A minibinder against phosphopantetheine adenylyltransferase

A tyrosine projects from a helix of phosphopantetheine adenylyltransferase, an enzyme of coenzyme A biosynthesis. Around it, the binding site mixes leucine and methionine with acidic and basic side chains.

Target sequence: MSKTSVIYPGTFDPITNGHVDLVTRASRMFDEVVVAIAIGHHKNPLFSLEERVALAQSSLGHLSNVEFVGFDGLLVNFFKEQKATAVLRGLRAVSDFEYEFQLANMNRQLDPHFEAVFLTPSEQYSFISSTLIREIARLKGDVTKFVPQAVVEAFERKHQQGW

Starting binder: MRKEISKEKEENLKKFTRELISKYDIEVLYILIYPPDDDGADYGADPEWTIVIFVRLPDGKPYQIVVDFNADDSDETVEEKIKKAVEEFLKKH

The predicted pose of the binder on its target:
Amino acid sequence: MSKTSVIYPGTFDPITNGHVDLVTRASRMFDEVVVAIAIGHHKNPLFSLEERVALAQSSLGHLSNVEFVGFDGLLVNFFKEQKATAVLRGLRAVSDFEYEFQLANMNRQLDPHFEAVFLTPSEQYSFISSTLIREIARLKGDVTKFVPQAVVEAFERKHQQGW
Amino acid sequence: MRKEISKEKEENLKKFTRELISKYDIEVLYILIYPPDDDGADYGADPEWTIVIFVRLPDGKPYQIVVDFNADDSDETVEEKIKKAVEEFLKKH
Repeated sequence: MSKTSVIYPGTFDPITNGHVDLVTRASRMFDEVVVAIAIGHHKNPLFSLEERVALAQSSLGHLSNVEFVGFDGLLVNFFKEQKATAVLRGLRAVSDFEYEFQLANMNRQLDPHFEAVFLTPSEQYSFISSTLIREIARLKGDVTKFVPQAVVEAFERKHQQGW
Repeated sequence: MRKEISKEKEENLKKFTRELISKYDIEVLYILIYPPDDDGADYGADPEWTIVIFVRLPDGKPYQIVVDFNADDSDETVEEKIKKAVEEFLKKH
């Protein structure tokens, strides 16, 4: 009878239409979706945490049951703090399945209440990744089909800043 | 379009990591080598592979040590990255 919530963790550097699709679908399945944006101290992201949160909010803020939270540290600790039902992972390829299994199993060893749920991408978004998008945008390629408009504008600002 | 690493390389890196850490008063809980993943993973946000070393310190608390590497890095290059990450972790803890 308790409300269900799912955490969708990631760097979102930047958020893409693949992420938007997956969160939108999750928002129909769970009472709440927490888009958990990793601070990423060791990853040196292109966009600041503030920028990544703002881009996610502009892209998904219309969904009334979706929240946006920055987090640092172990996912399993954040999961406990949020009292979440599960962690949502995207699963793009069969080759990723083994690694996701290992990650989920380790997290359950750290917290036996930990659960992972998986969604596969809609076909039209199966090829989108933030890494590919950053590379295309760095080369001044057109990414408008793959990301929200706010992200297109954010890349333009990065180029204006000398990127 | 990620470049894969061999199972042999994975096992060699895990073995190296366990041997390196065995010199310290740290329990290795698990070592995960994770491919590049842009879809919401805590680990690896770019084209790099990621080693996640789950450890427990004498205080009983779990920690993670995270090391990024490129699939075409030599084993020696990755091993040096692991050494540096462990050294930095120990300075903070």

That tyrosine, the target's Y99, lies against the binder's Y34 and P35, where the first of three contacting strands runs into a long loop. Every structure and outcome here reflects a computed picture of the interface, and none comes from an experiment. Each mutant is compared with the parent sequence, the best design so far, and all mutations are in the binder.

Mutant 1. K7→Y, P35→I and Y43→D change a helix residue with no steady contact and two loop residues resting on target Y99 and L103, respectively. If they are introduced, binding is predicted to weaken. The binder can no longer be placed reliably. A charge facing leucine may be costly, but the three effects cannot be separated.

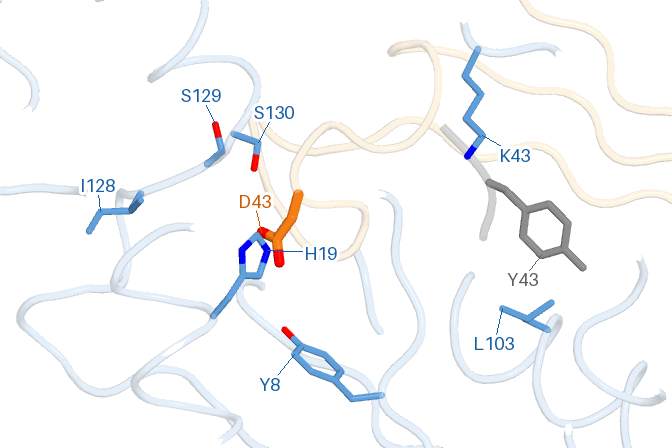
Y43→D laid onto the parent's pose, with the old side chain gray, the new one orange and target residues, including K43, L103 and S129, blue. Throughout, dashed lines are the polar contacts of just the one model drawn; some don't hold up in repeat predictions, and the text doesn't count them.

Mutant 2. Y34→E replaces the first-strand ring that lies against target Y99 and hydrogen-bonds to target E100. It makes predicted binding weaker. No dependable binding mode emerges, plausibly because glutamate gives up the ring and brings a negative charge near another.

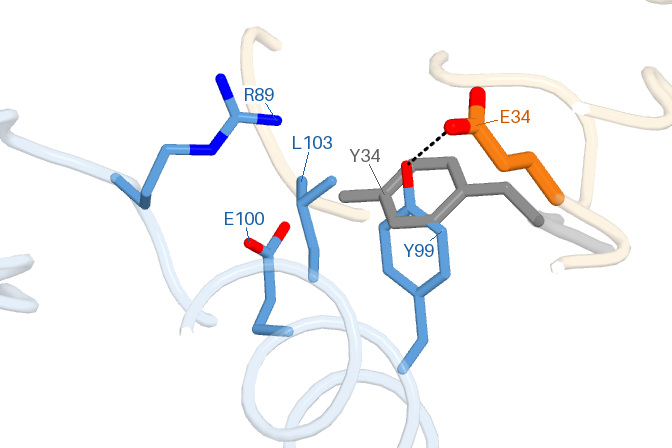
Y34→E beside target R89, Y99, E100 and L103.

Mutant 3. A loop mutation, A41→G, removes a methyl group from a residue grazing target P9, G10, T11, K43 and R89. It leaves modelled binding about as is and is not retained. Glycine keeps most of these faint contacts, suggesting that the methyl contributes little.

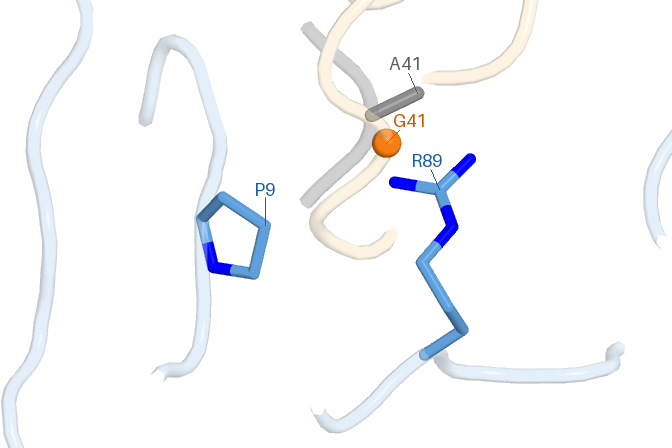
A41→G near target P9 and R89.

Mutant 4. D42→G alters a loop residue with a backbone hydrogen bond to target K43. On the strands, F54→W alters one touching target L74, M106 and L110, and V66→F one touching target H42. With all three introduced, binding is expected to improve, and this becomes the parent sequence. The binder shifts, setting W54 against target L103 and M106 and F66 against target H42, while G42 loses the hydrogen bond. Larger rings may fill the interface better, though no mutation is tested alone.

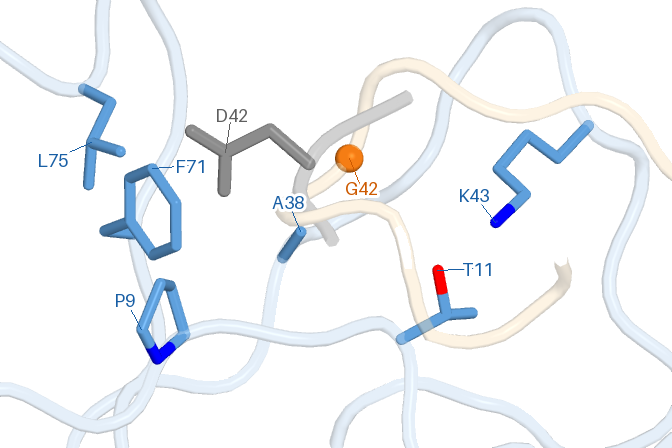
D42→G among target T11, A38 and K43.

Mutant 5. P62→V changes a third-strand residue now resting on target L74 and L110. It makes computed binding stronger and is carried forward. Valine retains only the L74 contact, while binder D37 gains a salt bridge to target R89. Valine probably suits a strand better than proline does.

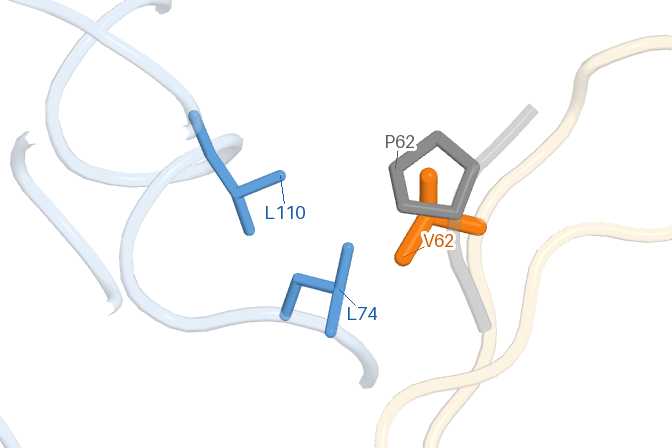
P62→V beside target L74 and L110.

Mutant 6. The loop mutations R2→K, D37→Q and D46→V replace the respective partners of target S95 and D96, of R89, and of T131. Together they greatly weaken predicted binding. The binder moves, and none of the new residues holds a steady contact. Losing several polar anchors at once is the likely cause.

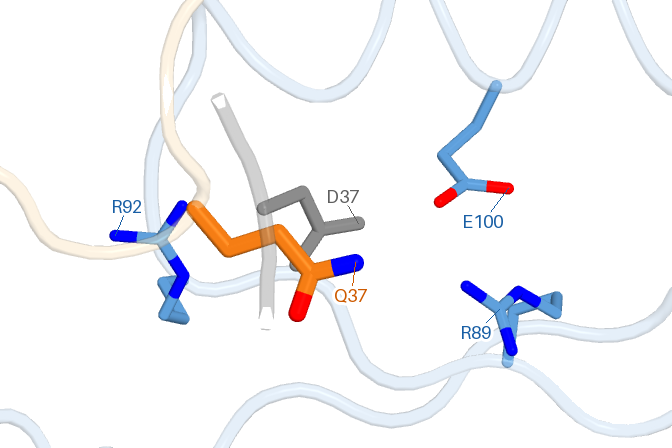
D37→Q near target R89, R92 and E100.

Mutant 7. Y30→T replaces a first-strand residue touching target Q102 and M106, while D37→E and D46→A alter the partners of target R89 and T131. If these are introduced, binding is expected to weaken. In the shifted complex, T30 still meets target M106, but E37 sits unpaired near the like-charged target D96, and A46 loses its hydrogen bond. The loop changes may be responsible.

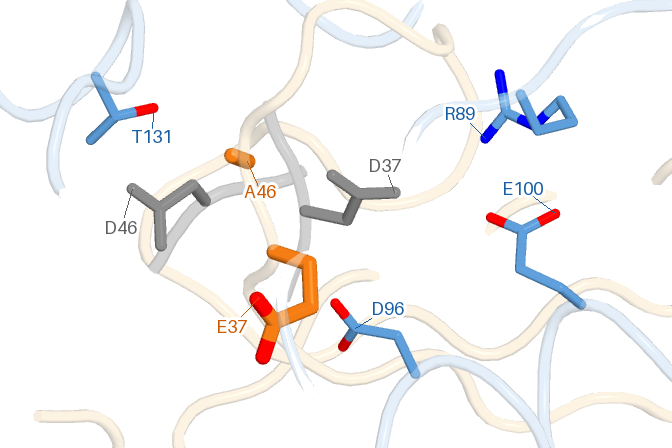
D37→E and D46→A with target R89, D96, E100 and T131.

Mutant 8. Y30→G removes the side chain that hydrogen-bonds to target Q102 and leans on target M106. It makes predicted binding stronger and joins the parent sequence. Glycine hardly reaches the target, but binder D38 and D46 gain salt bridges to target R92 and R134. Removing bulk may let the loop settle more favorably.

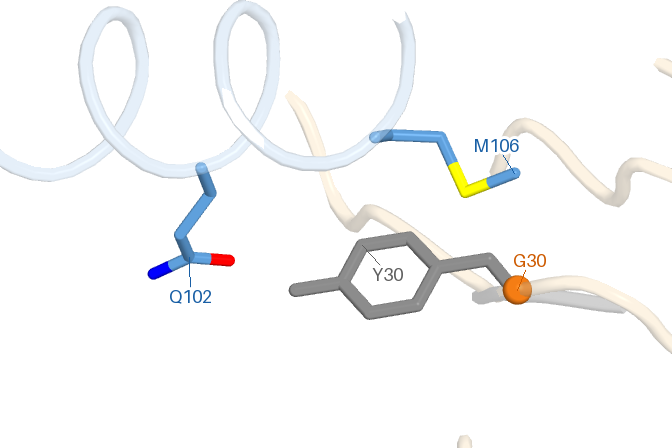
Y30→G beside target Q102 and M106.

Mutant 9. L32→F changes a strand residue against target Q102 and L103, D39→N a loop residue bonded to target H19, and F66→Y a strand residue currently without steady contact. The set sharply weakens modelled binding. All three new residues touch the target, yet binder Y34 and D37 lose their bonds to target E100 and R89. The larger F32 may disturb its neighbors, but the contacts do not explain so large a loss.

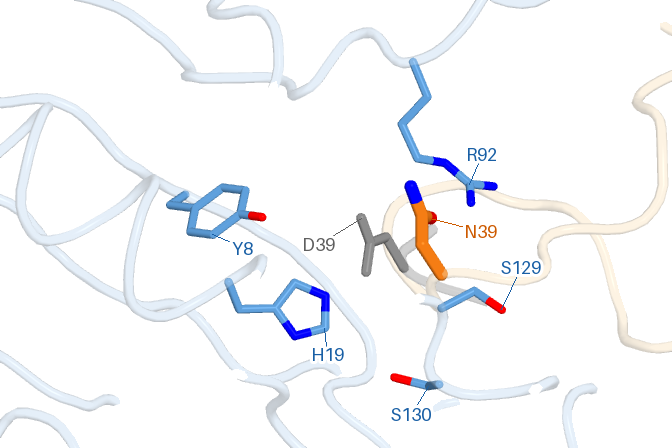
D39→N among target H19, R92, S129 and S130.

Mutant 10. Y34→F removes the hydroxyl bonded to target R89 and E100, preserving the ring against target Y99. If it is introduced, binding is predicted to stay about the same, so the parent sequence stands. Phenylalanine contacts target Y99 and L103, suggesting that nonpolar packing can stand in for those hydrogen bonds.

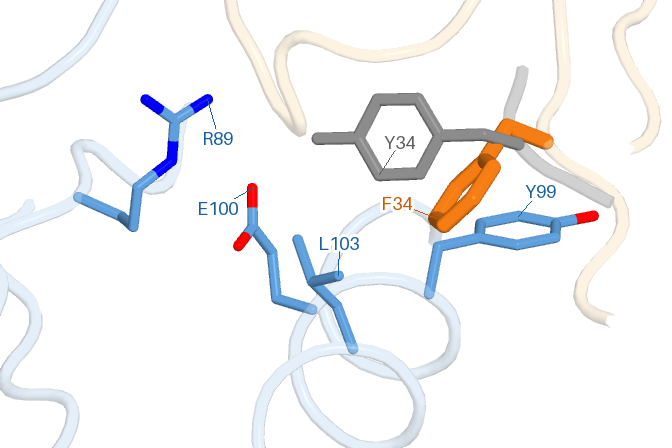
Y34→F beside target R89, Y99, E100 and L103.

Mutant 11. L32→F, at the contact with target Q102 and L103, accompanies G40→L and A41→S, two loop positions near target P9. They make computed binding weaker. The binder shifts, with F32 against target Q102 and M106, L40 against target D96 and Y99, and S41 bonded to target E100. The loop may lack room for leucine in its former position.

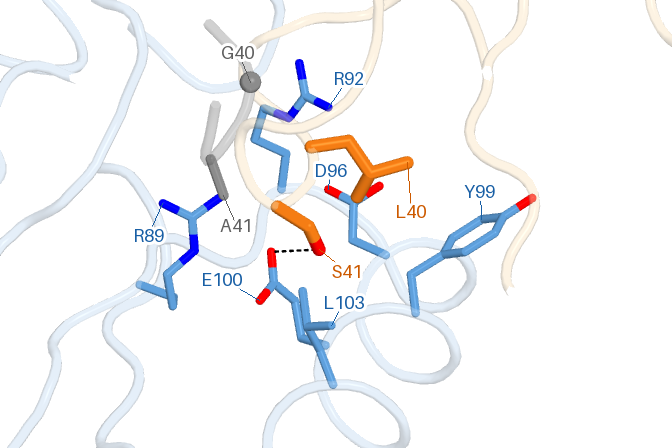
G40→L and A41→S near target D96, Y99 and E100, with the old binder laid onto the new pose.

Mutant 12. E10→Q alters a helix residue bonded to target Y99, D38→F a loop residue engaging target R92 and S129 through T131, and Q64→E a strand residue on target L74. The combination leaves predicted binding roughly as is and is not kept. Q10 loses its bond, E64 keeps its contact, and F38 lies against target Y99, E100 and L103. New packing may offset the lost polar bonds.

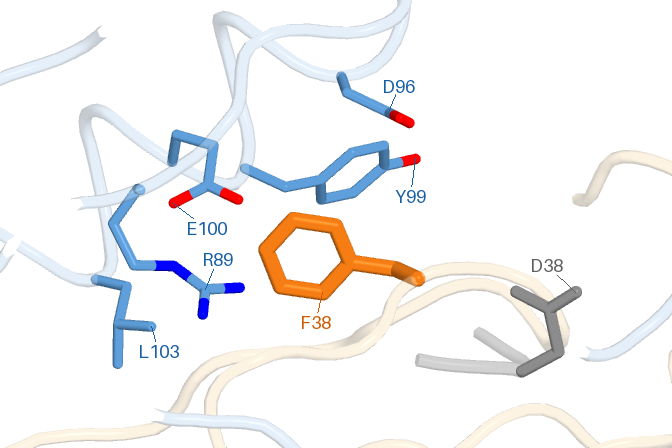
D38→F near target Y99, E100 and L103, with the old binder laid onto the new pose.

Mutant 13. Y34→F, D38→F and A41→G change residues whose target partners include E100, R92 and P9, respectively. If they are introduced together, binding is expected to improve, and all three are carried forward. Both rings now meet target Y99, F34 also reaches target L103, and G41 makes only slight contact. None brought a gain in earlier mutants, so they may cooperate, perhaps with glycine letting the loop accommodate both rings.

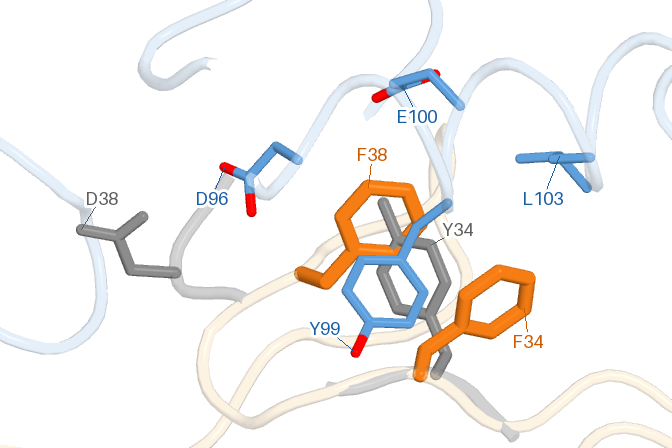
D38→F and Y34→F near target Y99, E100 and L103, with the old binder laid onto the new pose.

Mutant 14. D68→Y replaces a third-strand aspartate that hydrogen-bonds to target H42 and pairs with target K43. It makes predicted binding little different and is not retained. Tyrosine rests on the histidine and bonds to its backbone, possibly compensating for the salt bridge.

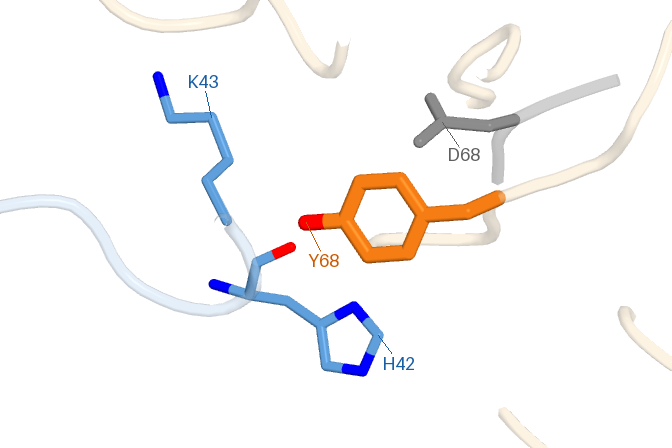
D68→Y beside target H42 and K43.

Mutant 15. An amide substitution at the same contact with target H42 and K43, D68→Q, leaves modelled binding about as is, and the parent sequence stands. Glutamine only brushes the histidine, while binder D39 pairs with the lysine, which may explain the tolerance.

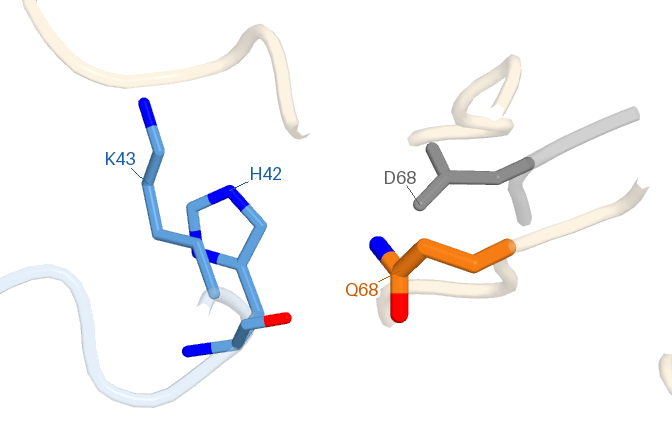
D68→Q beside target H42 and K43.

Mutant 16. I33→W changes a strand residue grazing target Y99, F34→K the ring on target Y99 and L103, and D37→Q the partner of target R92, S129 and T131. If these are introduced, binding is predicted to weaken. The binder shifts, K34 approaches the like-charged target K43, W33 makes little contact, and Q37 loses the aspartate's bonds. Repulsion and lost anchoring may both contribute.

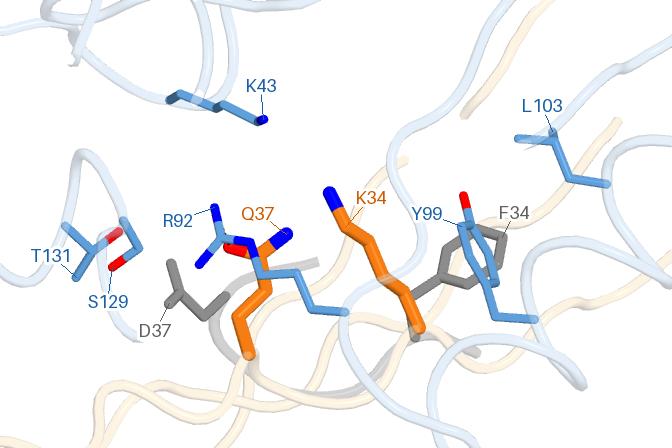
D37→Q and F34→K with target K43, R92, Y99 and T131.

Mutant 17. Q64→M changes a third-strand residue resting on target L74. It makes no appreciable difference to computed binding and is not kept. Methionine touches target G73 as well as L74. Glutamate also held the leucine contact, so side-chain length may matter more here than polarity.

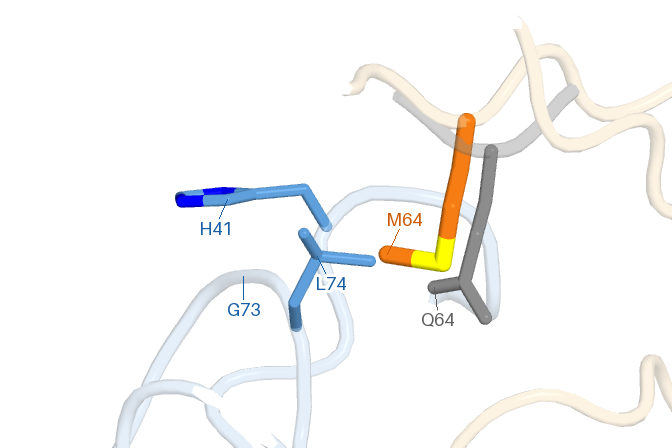
Q64→M beside target H41, G73 and L74.

The best design is mutant 13, predicted to bind far better than the start and with a confidently modelled interface. It carries Y30→G, Y34→F, D38→F, A41→G, D42→G, F54→W, P62→V and V66→F.

Final binder: MRKEISKEKEENLKKFTRELISKYDIEVLGILIFPPDFDGGGYGADPEWTIVIWVRLPDGKVYQIFVDFNADDSDETVEEKIKKAVEEFLKKH

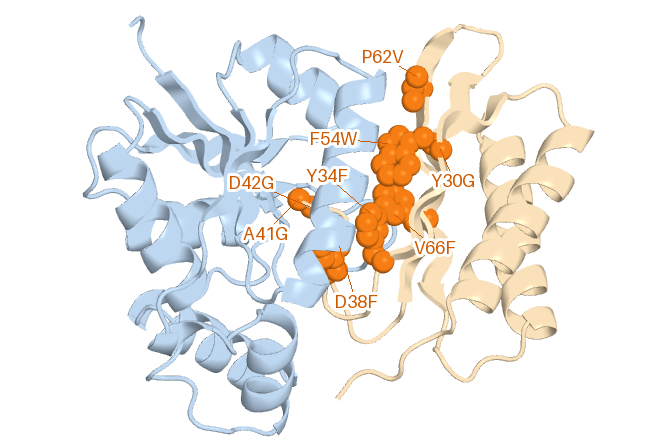
The final complex, with the target pale blue, the binder pale orange and side chains that differ from the start as orange spheres.

The predictions favor a nonpolar face against the target's helix: aromatic rings at binder positions 34 and 38 beside target Y99, with binder L32, Y43 and W54 covering target L103 and M106. Valine is preferred to proline at binder position 62, against target L74, and glycine to tyrosine at 30. The rings at 38, 54 and 66 and the glycines at 41 and 42 are supported only in combination.

Around this face, the favored design keeps charged anchors, pairing binder R2 with target D96, binder D37 with target R92, and binder D46 with target K43. Binder positions 64 and 68 tolerate change. The clearest thing to avoid is a charge at binder position 34. Replacing the binder's D37 or D46, or enlarging its L32 to phenylalanine, also accompanies weaker predicted binding every time, although always alongside other mutations.